Designing a minibinder against a Rieske domain-containing protein

The target was a Rieske domain-containing protein from Alphaproteobacteria.

Target sequence: MAIPEREEILVGDAAELVEGKFKIIKQGTLNIGVTRLRDGTIRAVRNRCPHKGAAICKGIIGGTWPPSAPGDLAYDREGEILVCPWHGFEYDLKTGDELYRKVPTRLRFYEVIERERKIYLLVARGAADTQDSDASAA

Starting binder sequence: GISKKELEKLMLKIIEQKHEVQQSSEEEYEKKMKKLRKLMKKLQSKLDIKVENDYKVYEAAGVAKVLNAAAKKLGINPNESYESAKKLLQ

This is the structural model for those sequences.
């Protein structure tokens, strides 16, 4: 009898995940935001900014304004960029990579499983355990 | 009011300063962010734009909101292709 190293956590129905918003999963040690990108990809992101630990999933999902010149204002990548609420640093939701900084940081992703129109997170065994069922009710 | 060219120039200054902030060291961040806040306030004032934040910390995340609001005032839809927006500026 093998004991799995990882476990599945139900996020919800796939239809509940909408573009531009995170569904937050706070359970045990987990603090994860789950969203759907415009291309249909589901992304699960640790709700902790790599820079200083802000709750990054409270930030803005949108696009970015790259370096621009007169007559060449460009807005790009709508729905693909997560902006940290504390310091405004921008992260690519497809790759996790921070944009524009000289020494970029990277988002922490969690593996997502879609099965029978439900979404699950694949996390380390025990990461979702709470000390009891009513510990966080307040 | 403010001309489209003046508005574009101010938007370009804000975009440039955003990148200065994003490339800053921790020591330089607050100095560069202070300059960014001044430029953003100037743009908001000239367009009578109000961007609501719950904290001062969220001011940095408000850059996209301010620029997108300004772009709409210019007739640039952030969700359209750049080519369509470029035609509106000519």
């Amino acid at each position: 009898m093998a004991i799995p190293e990882r476990e599945e956590i139900l996020v919800g129905d796939a239809a509940e995940l909408v573009e531009g918003k995170f569904k937050i999963i706070k359970q045990g040690t987990l603090n994860i935001g789950v969203t759907r990108l415009r291309d249909g990809t589901i992304r699960a992101v640790r709700n902790r900014c790599p820079h200083k630990g802000a709750a990054i999933c409270k930030g803005i999902i949108g696009g970015t304004w790259p370096p621009s010149a007169p007559g060449d204002l460009a807005y790009d990548r709508e729905g693909e960029i997560l902006v940290c609420p504390w310091h405004g640093f921008e992260y690519d939701l497809k790759t996790g990579d921070e944009l524009y900084r000289k020494v970029p940081t990277r988002l922490r992703f969690y593996e997502v499983i879609e099965r029978e129109r439900k979404i699950y997170l694949l996390v380390a065994r025990g990461a979702a355990d709470t000390q009891d069922s009513d510990a966080s009710a307040a | 009011g403010i001309s489209k060219k003046e508005l574009e120039k101010l938007m370009l200054k804000i975009i440039e300063q955003k990148h200065e902030v994003q490339q800053s060291s921790e020591e330089e961040y607050e100095k560069k962010m202070k300059k960014l806040r001044k430029l953003m306030k100037k743009l908001q004032s000239k367009l009578d734009i109000k961007v609501e934040n719950d904290y001062k910390v969220y001011e940095a995340a408000g850059v996209a909101k301010v620029l997108n609001a300004a772009a709409k005032k210019l007739g640039i839809n952030p969700n359209e292709s750049y080519e369509s927006a470029k035609k509106l500026l000519q």

Every structure and every effect on binding described here was predicted by computation, not measured.

The first step was A61G, in the binder's third helix, where alanine rested against target P85. The change was expected to make little difference and was left behind. Glycine formed a backbone hydrogen bond with that proline, suggesting that the methyl group was dispensable.

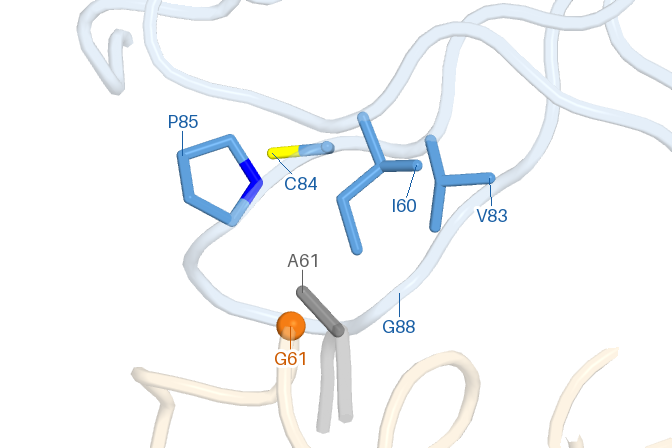
A61G near target I60, P85 and G88, with the old side chain gray, the new one orange and the target's residues blue. Here and below, any dashes link polar atoms that lie close in one sampled model; the text goes by what most predictions agree on, which may be fewer bonds.

Next came I15F, in the first helix, whose isoleucine lay against target W65. This was expected to hurt binding badly. Phenylalanine reached both W65 and L73 on the target, but binder E8 lost its hold on target G71 and L73. The larger ring probably crowded a snug spot.

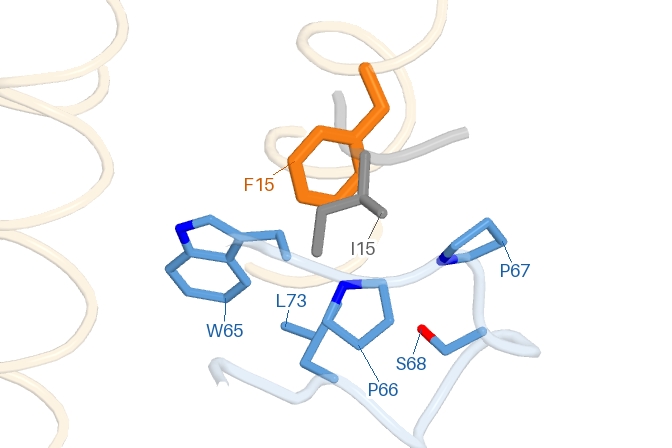
I15F beside target W65 and L73.

H19Y+E26Q+Y29F+K65L altered three helices. Binder H19 had hydrogen-bonded to the target's W65 backbone, E26 had paired with target K52, Y29 had hydrogen-bonded to the target's H87 backbone, and K65 had leaned on target I60. The combination was expected to hurt. The binder shifted, those polar links vanished, and the new leucine found no steady partner. No single change could be blamed.

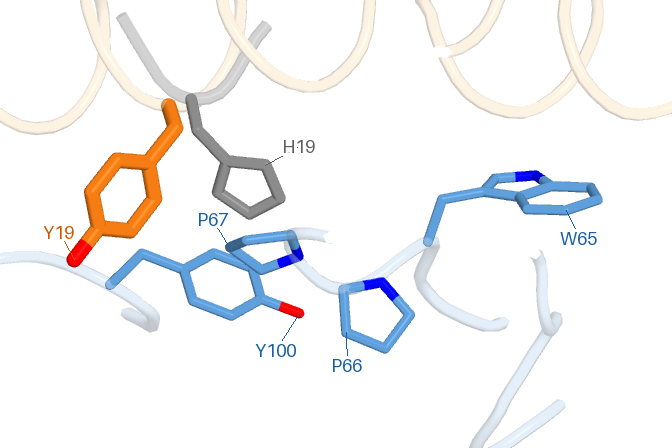
H19Y among target W65, P66, P67 and Y100.

N79D changed a binder loop residue that touched target E78. No real effect was expected. Aspartate made a salt bridge with target R38 but sat near the negative E78, so attraction and repulsion may have cancelled.

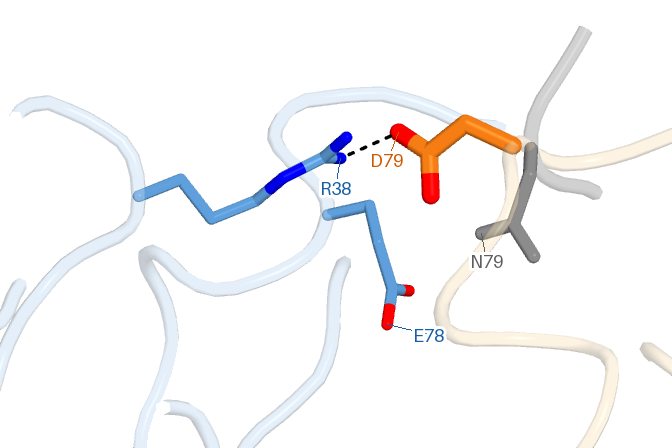
N79D with target R38 and E78.

Y29E replaced the second-helix tyrosine that lay against target H87 and F89 and bonded to the H87 backbone. Predicted binding stayed about level. Glutamate hydrogen-bonded to target H51 instead, while binder M33 moved against target H87, perhaps covering for the missing ring.

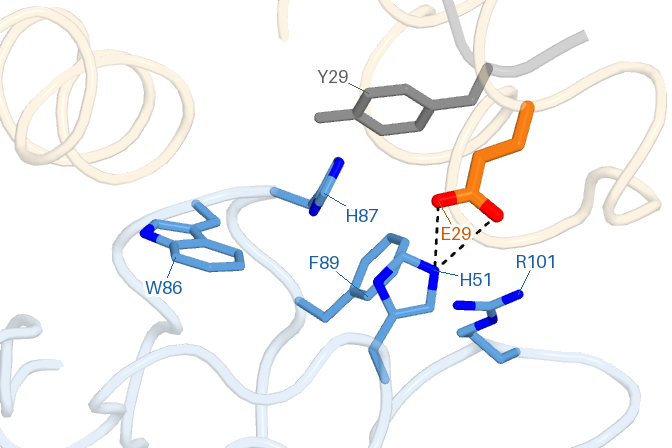
Y29E near target H51, H87 and F89.

With A60T, a third-helix alanine touching target H87 and G88 became threonine. This was expected neither to help nor to hurt. Threonine kept both contacts and added a hydrogen bond to the G88 backbone, which may only have repaid the cost of taking its hydroxyl out of water.

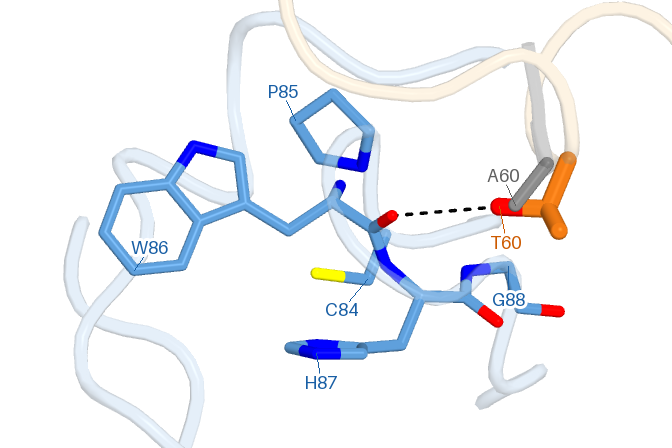
A60T beside target H87 and G88.

Then came K18R+Q23N+S81V+S84T. In the first helix, K18 had bonded to the target's W65 backbone and paired with target E90, and Q23 had bonded to the target's Y100 backbone. Neither binder serine had a steady partner. The set was expected to hurt severely, and no reliable bound arrangement emerged. Altering the reach of the polar side chains was a possible cause, but there were no trustworthy contacts to check.

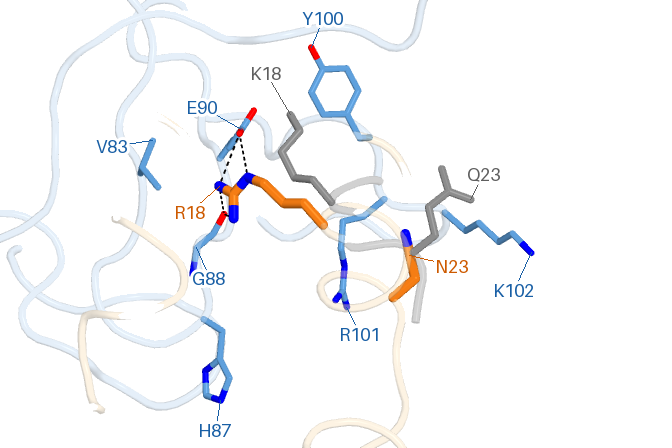
K18R+Q23N near target E90 and Y100.

Q22Y changed a first-helix glutamine that hydrogen-bonded to target G88 and E90 and lay against target F89 and Y100. Binding was expected to be much the same. Tyrosine preserved these contacts and added a backbone hydrogen bond to target R101, so the site apparently accepted either polar side chain. The starting sequence remained the best design so far.

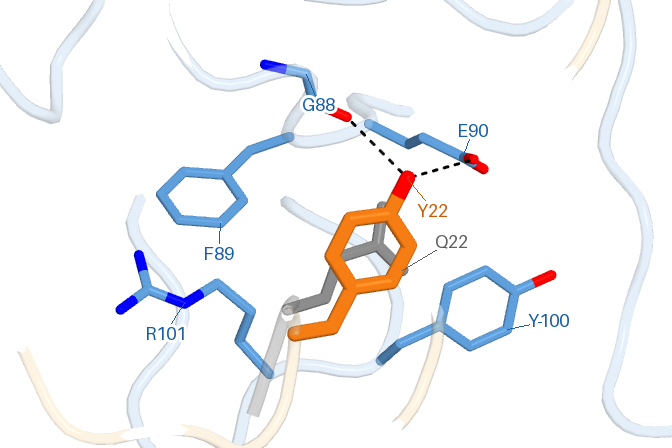
Q22Y among target G88, F89, E90, Y100 and R101.

L12A shortened a first-helix leucine that spread over target S68, A69, P70 and L73. The change was expected to help, and it entered the best design so far. Alanine touched only P70, and binder K9 now met that proline too, although binder E8 lost its bond to target G71. A small side chain may have let the helix settle more comfortably against this loop.

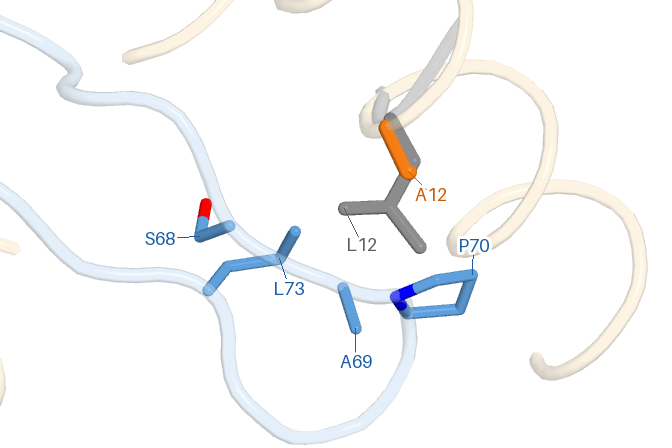
L12A facing target S68, A69, P70 and L73.

E80K reversed the charge of a binder loop residue with no steady target partner. It was expected to help binding and was carried forward. Lysine only grazed target Y75 and D76, so direct contact explained little. The nearby target stretch carried D72, D76 and E78, and probably suited a positive neighbor better than a negative one.

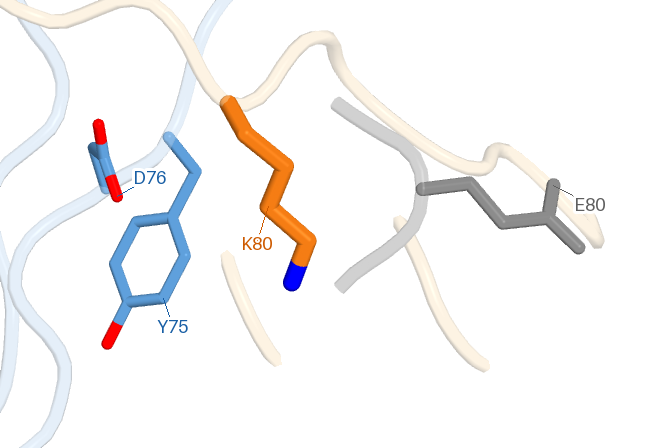
E80K near target Y75 and D76, with the old binder laid onto the new pose.

G62I+A64G+S81R+A85Y involved residues at the fringes of contact. In the third helix, G62 had brushed target I60, and A64 target G63 and W65. Loop residue S81 and fourth-helix A85 had both skimmed target A74. Together the changes were expected to help, and all joined the best design so far. I62 and G64 remained marginal, but R81 formed a salt bridge and a hydrogen bond with target D72, and Y85 lay against target P66, P67 and Y100. The arginine suited the acidic loop, though its share of the gain was not isolated.

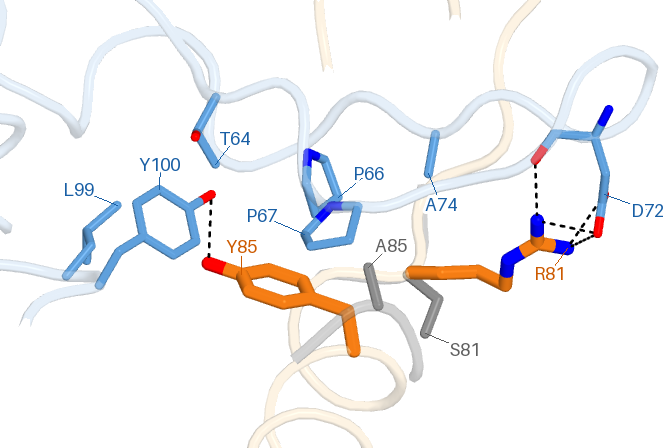
S81R+A85Y with target P66, P67, D72, A74 and Y100.

N68K replaced a third-helix asparagine that hydrogen-bonded to target W65 and Y75. The expected effect was negligible, so asparagine stayed. Lysine lay along both rings and paired with target E78, while binder M11 and A71 lost touch with target W65. The gains and losses seemed to balance.

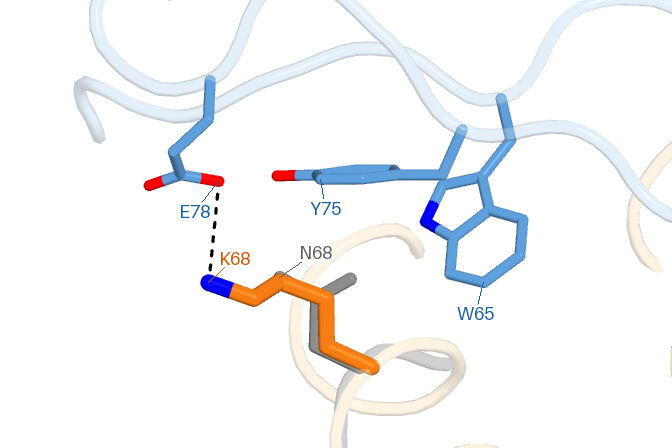
N68K with target W65, Y75 and E78.

L67I swapped a third-helix leucine on target W65 for its isomer. The swap was expected to hurt a great deal. Isoleucine still touched the tryptophan, but binder M11 lost contact with it, and binder K18 moved its hydrogen bond from the target's W65 backbone to G88. Branching closer to the backbone may have disturbed the close fit around the ring.

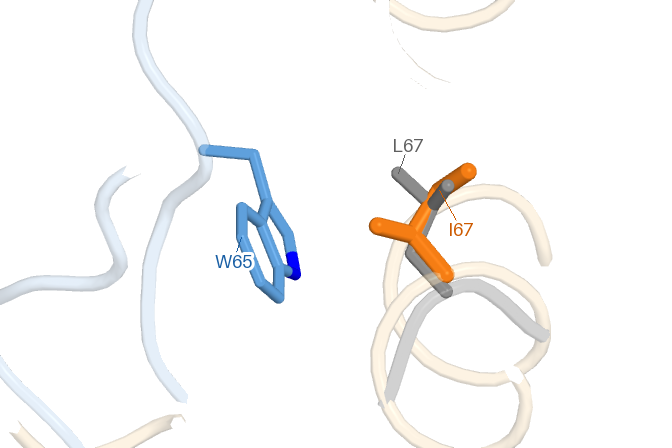
L67I against target W65.

K9Y+A12M+N79D+K80G touched two regions. Binder K9 and A12 had rested on target P70. In the binder loop, N79 had by now formed hydrogen bonds with target D72, L73 and Y75, and K80 had lain against target D76. This set was expected to hurt heavily. Y9 and M12 still met the proline, but D79 and G80 had no steady partners, and binder K18 lost its bond to target W65. Restored bulk at position 12 or a more negative loop could have contributed, although N79D alone had been harmless in the starting design.

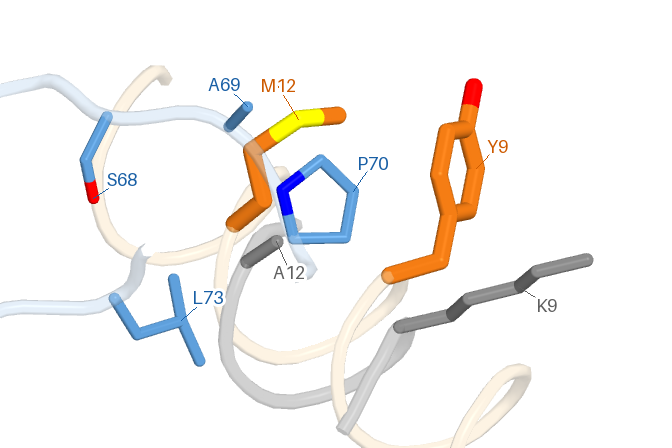
A12M+K9Y facing target S68, A69, P70 and L73.

In S24L+Y58L+I62Y+L67M, binder loop residue S24 had lacked a steady partner, and Y58, in another loop, had made a backbone hydrogen bond with target P85 and touched target W86. In the third helix, I62 had brushed target I60, and L67 had rested on target W65. Binding was expected to suffer greatly. The binder shifted, L58 touched P85 without the hydrogen bond, and L24 and Y62 held nothing. M67 still met the tryptophan, but binder M11 and K18 lost their links to it. That echoed L67I without proving the methionine responsible.

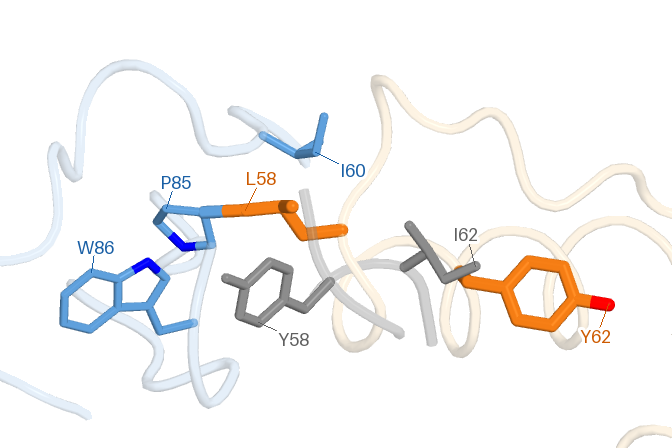
Y58L+I62Y near target I60, P85 and W86.

Y85F removed the hydroxyl from the fourth-helix tyrosine lying on target P66, P67 and Y100. This was expected to leave binding about unchanged, and tyrosine was retained. Phenylalanine made no steady target contact, suggesting that the tyrosine's modelled contacts had contributed little.

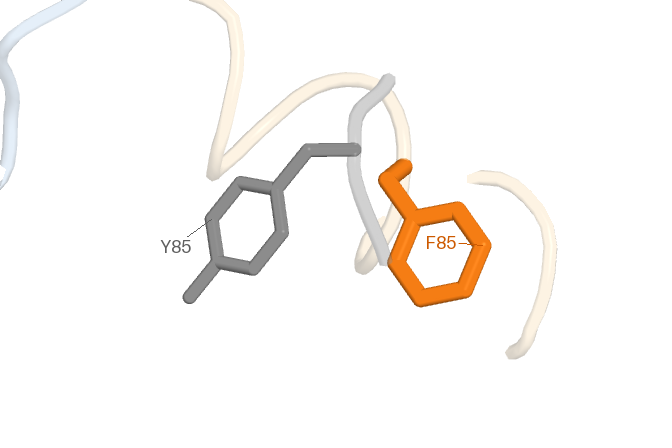
Y85F, with the old binder laid onto the new pose and no target residue close enough to draw.

E8N+N79Y+Y82I+Y85L changed both ends of the binder. E8 had touched target P70 and L73 and bonded to the G71 backbone, and N79 had bonded to target D72, L73 and Y75. In the fourth helix, Y82 had lain against target T64, D76, R77 and L99, and Y85 against target P66, P67 and Y100. The group was expected to hurt. N8 made only glancing contact, Y79 leaned on target Y75 and E78, and I82 and L85 had no steady partners. Binder K80 and R81 also lost links, suggesting that the whole region had loosened.

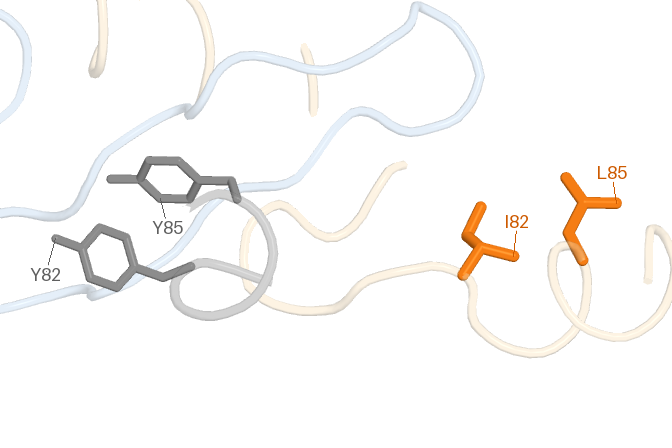
Y82I+Y85L, with the old binder laid onto the new pose and no target residue close enough to draw.

A61F put a large ring in place of the third-helix alanine on target P85. It was expected to hurt binding sharply. Phenylalanine touched target G59, I60 and P85, but the binder shifted and its E8, K18 and Q22 all lost contacts. Since glycine had been tolerated, this site probably had room only for something small.

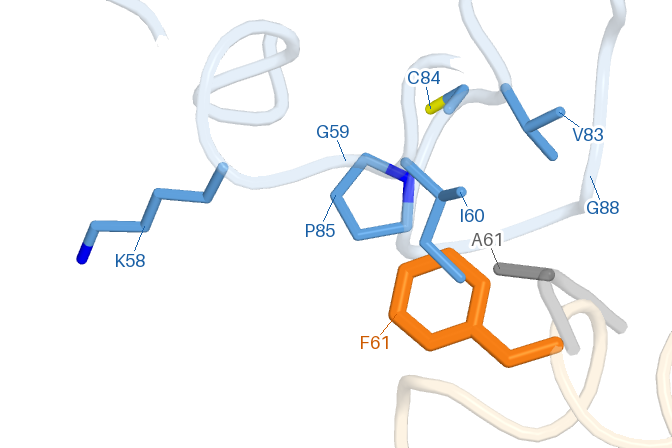
A61F among target G59, I60 and P85.

The best design overall carried L12A+G62I+A64G+E80K+S81R+A85Y. It was expected to bind far better than the starting design, and its interface was predicted with confidence.

Final binder sequence: GISKKELEKLMAKIIEQKHEVQQSSEEEYEKKMKKLRKLMKKLQSKLDIKVENDYKVYEAAIVGKVLNAAAKKLGINPNKRYESYKKLLQ

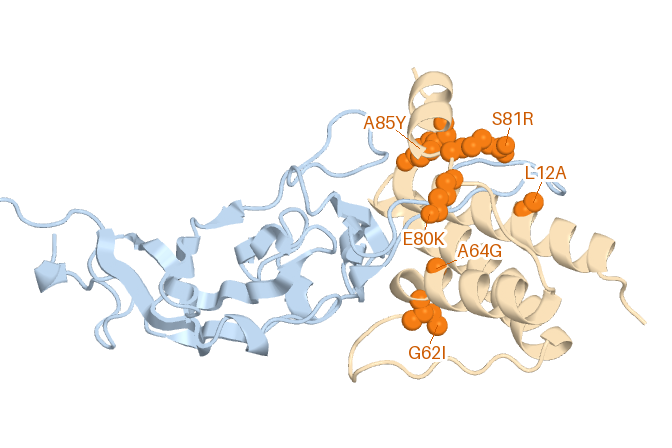
The whole final complex, with the target pale blue, the binder pale orange and the side chains that differ from the start as orange spheres.

Taken together, the predictions favored a closely fitted nonpolar surface around target W65, supplied by binder M11, I15, L67 and A71. Shape mattered there, with isoleucine preferred over phenylalanine at 15 and leucine over isoleucine at 67. They also favored small side chains where the binder met target prolines: alanine at 12 against P70, and alanine or glycine at 61 against P85.

Around that core, the favored design kept binder K18 and H19 bonded to the target's W65 backbone, K18 and Q22 engaged with target E90, and the backbone of Y58 bonded to target P85. Binder position 22 accepted glutamine or tyrosine, and 68 accepted asparagine or lysine. Near the target's acidic stretch from D72 to E78, the predictions favored positive charge, shown most directly by lysine at binder position 80. R81, N79 and Y82 also held this region, though their individual worth in the final design was not established.

The predictions argued against bulky rings at binder positions 15 and 61, and against trusting an added contact by itself. Extra hydrogen bonds and salt bridges often brought no expected gain, whereas the loss of binder K18's bond to target W65 repeatedly accompanied a large expected loss.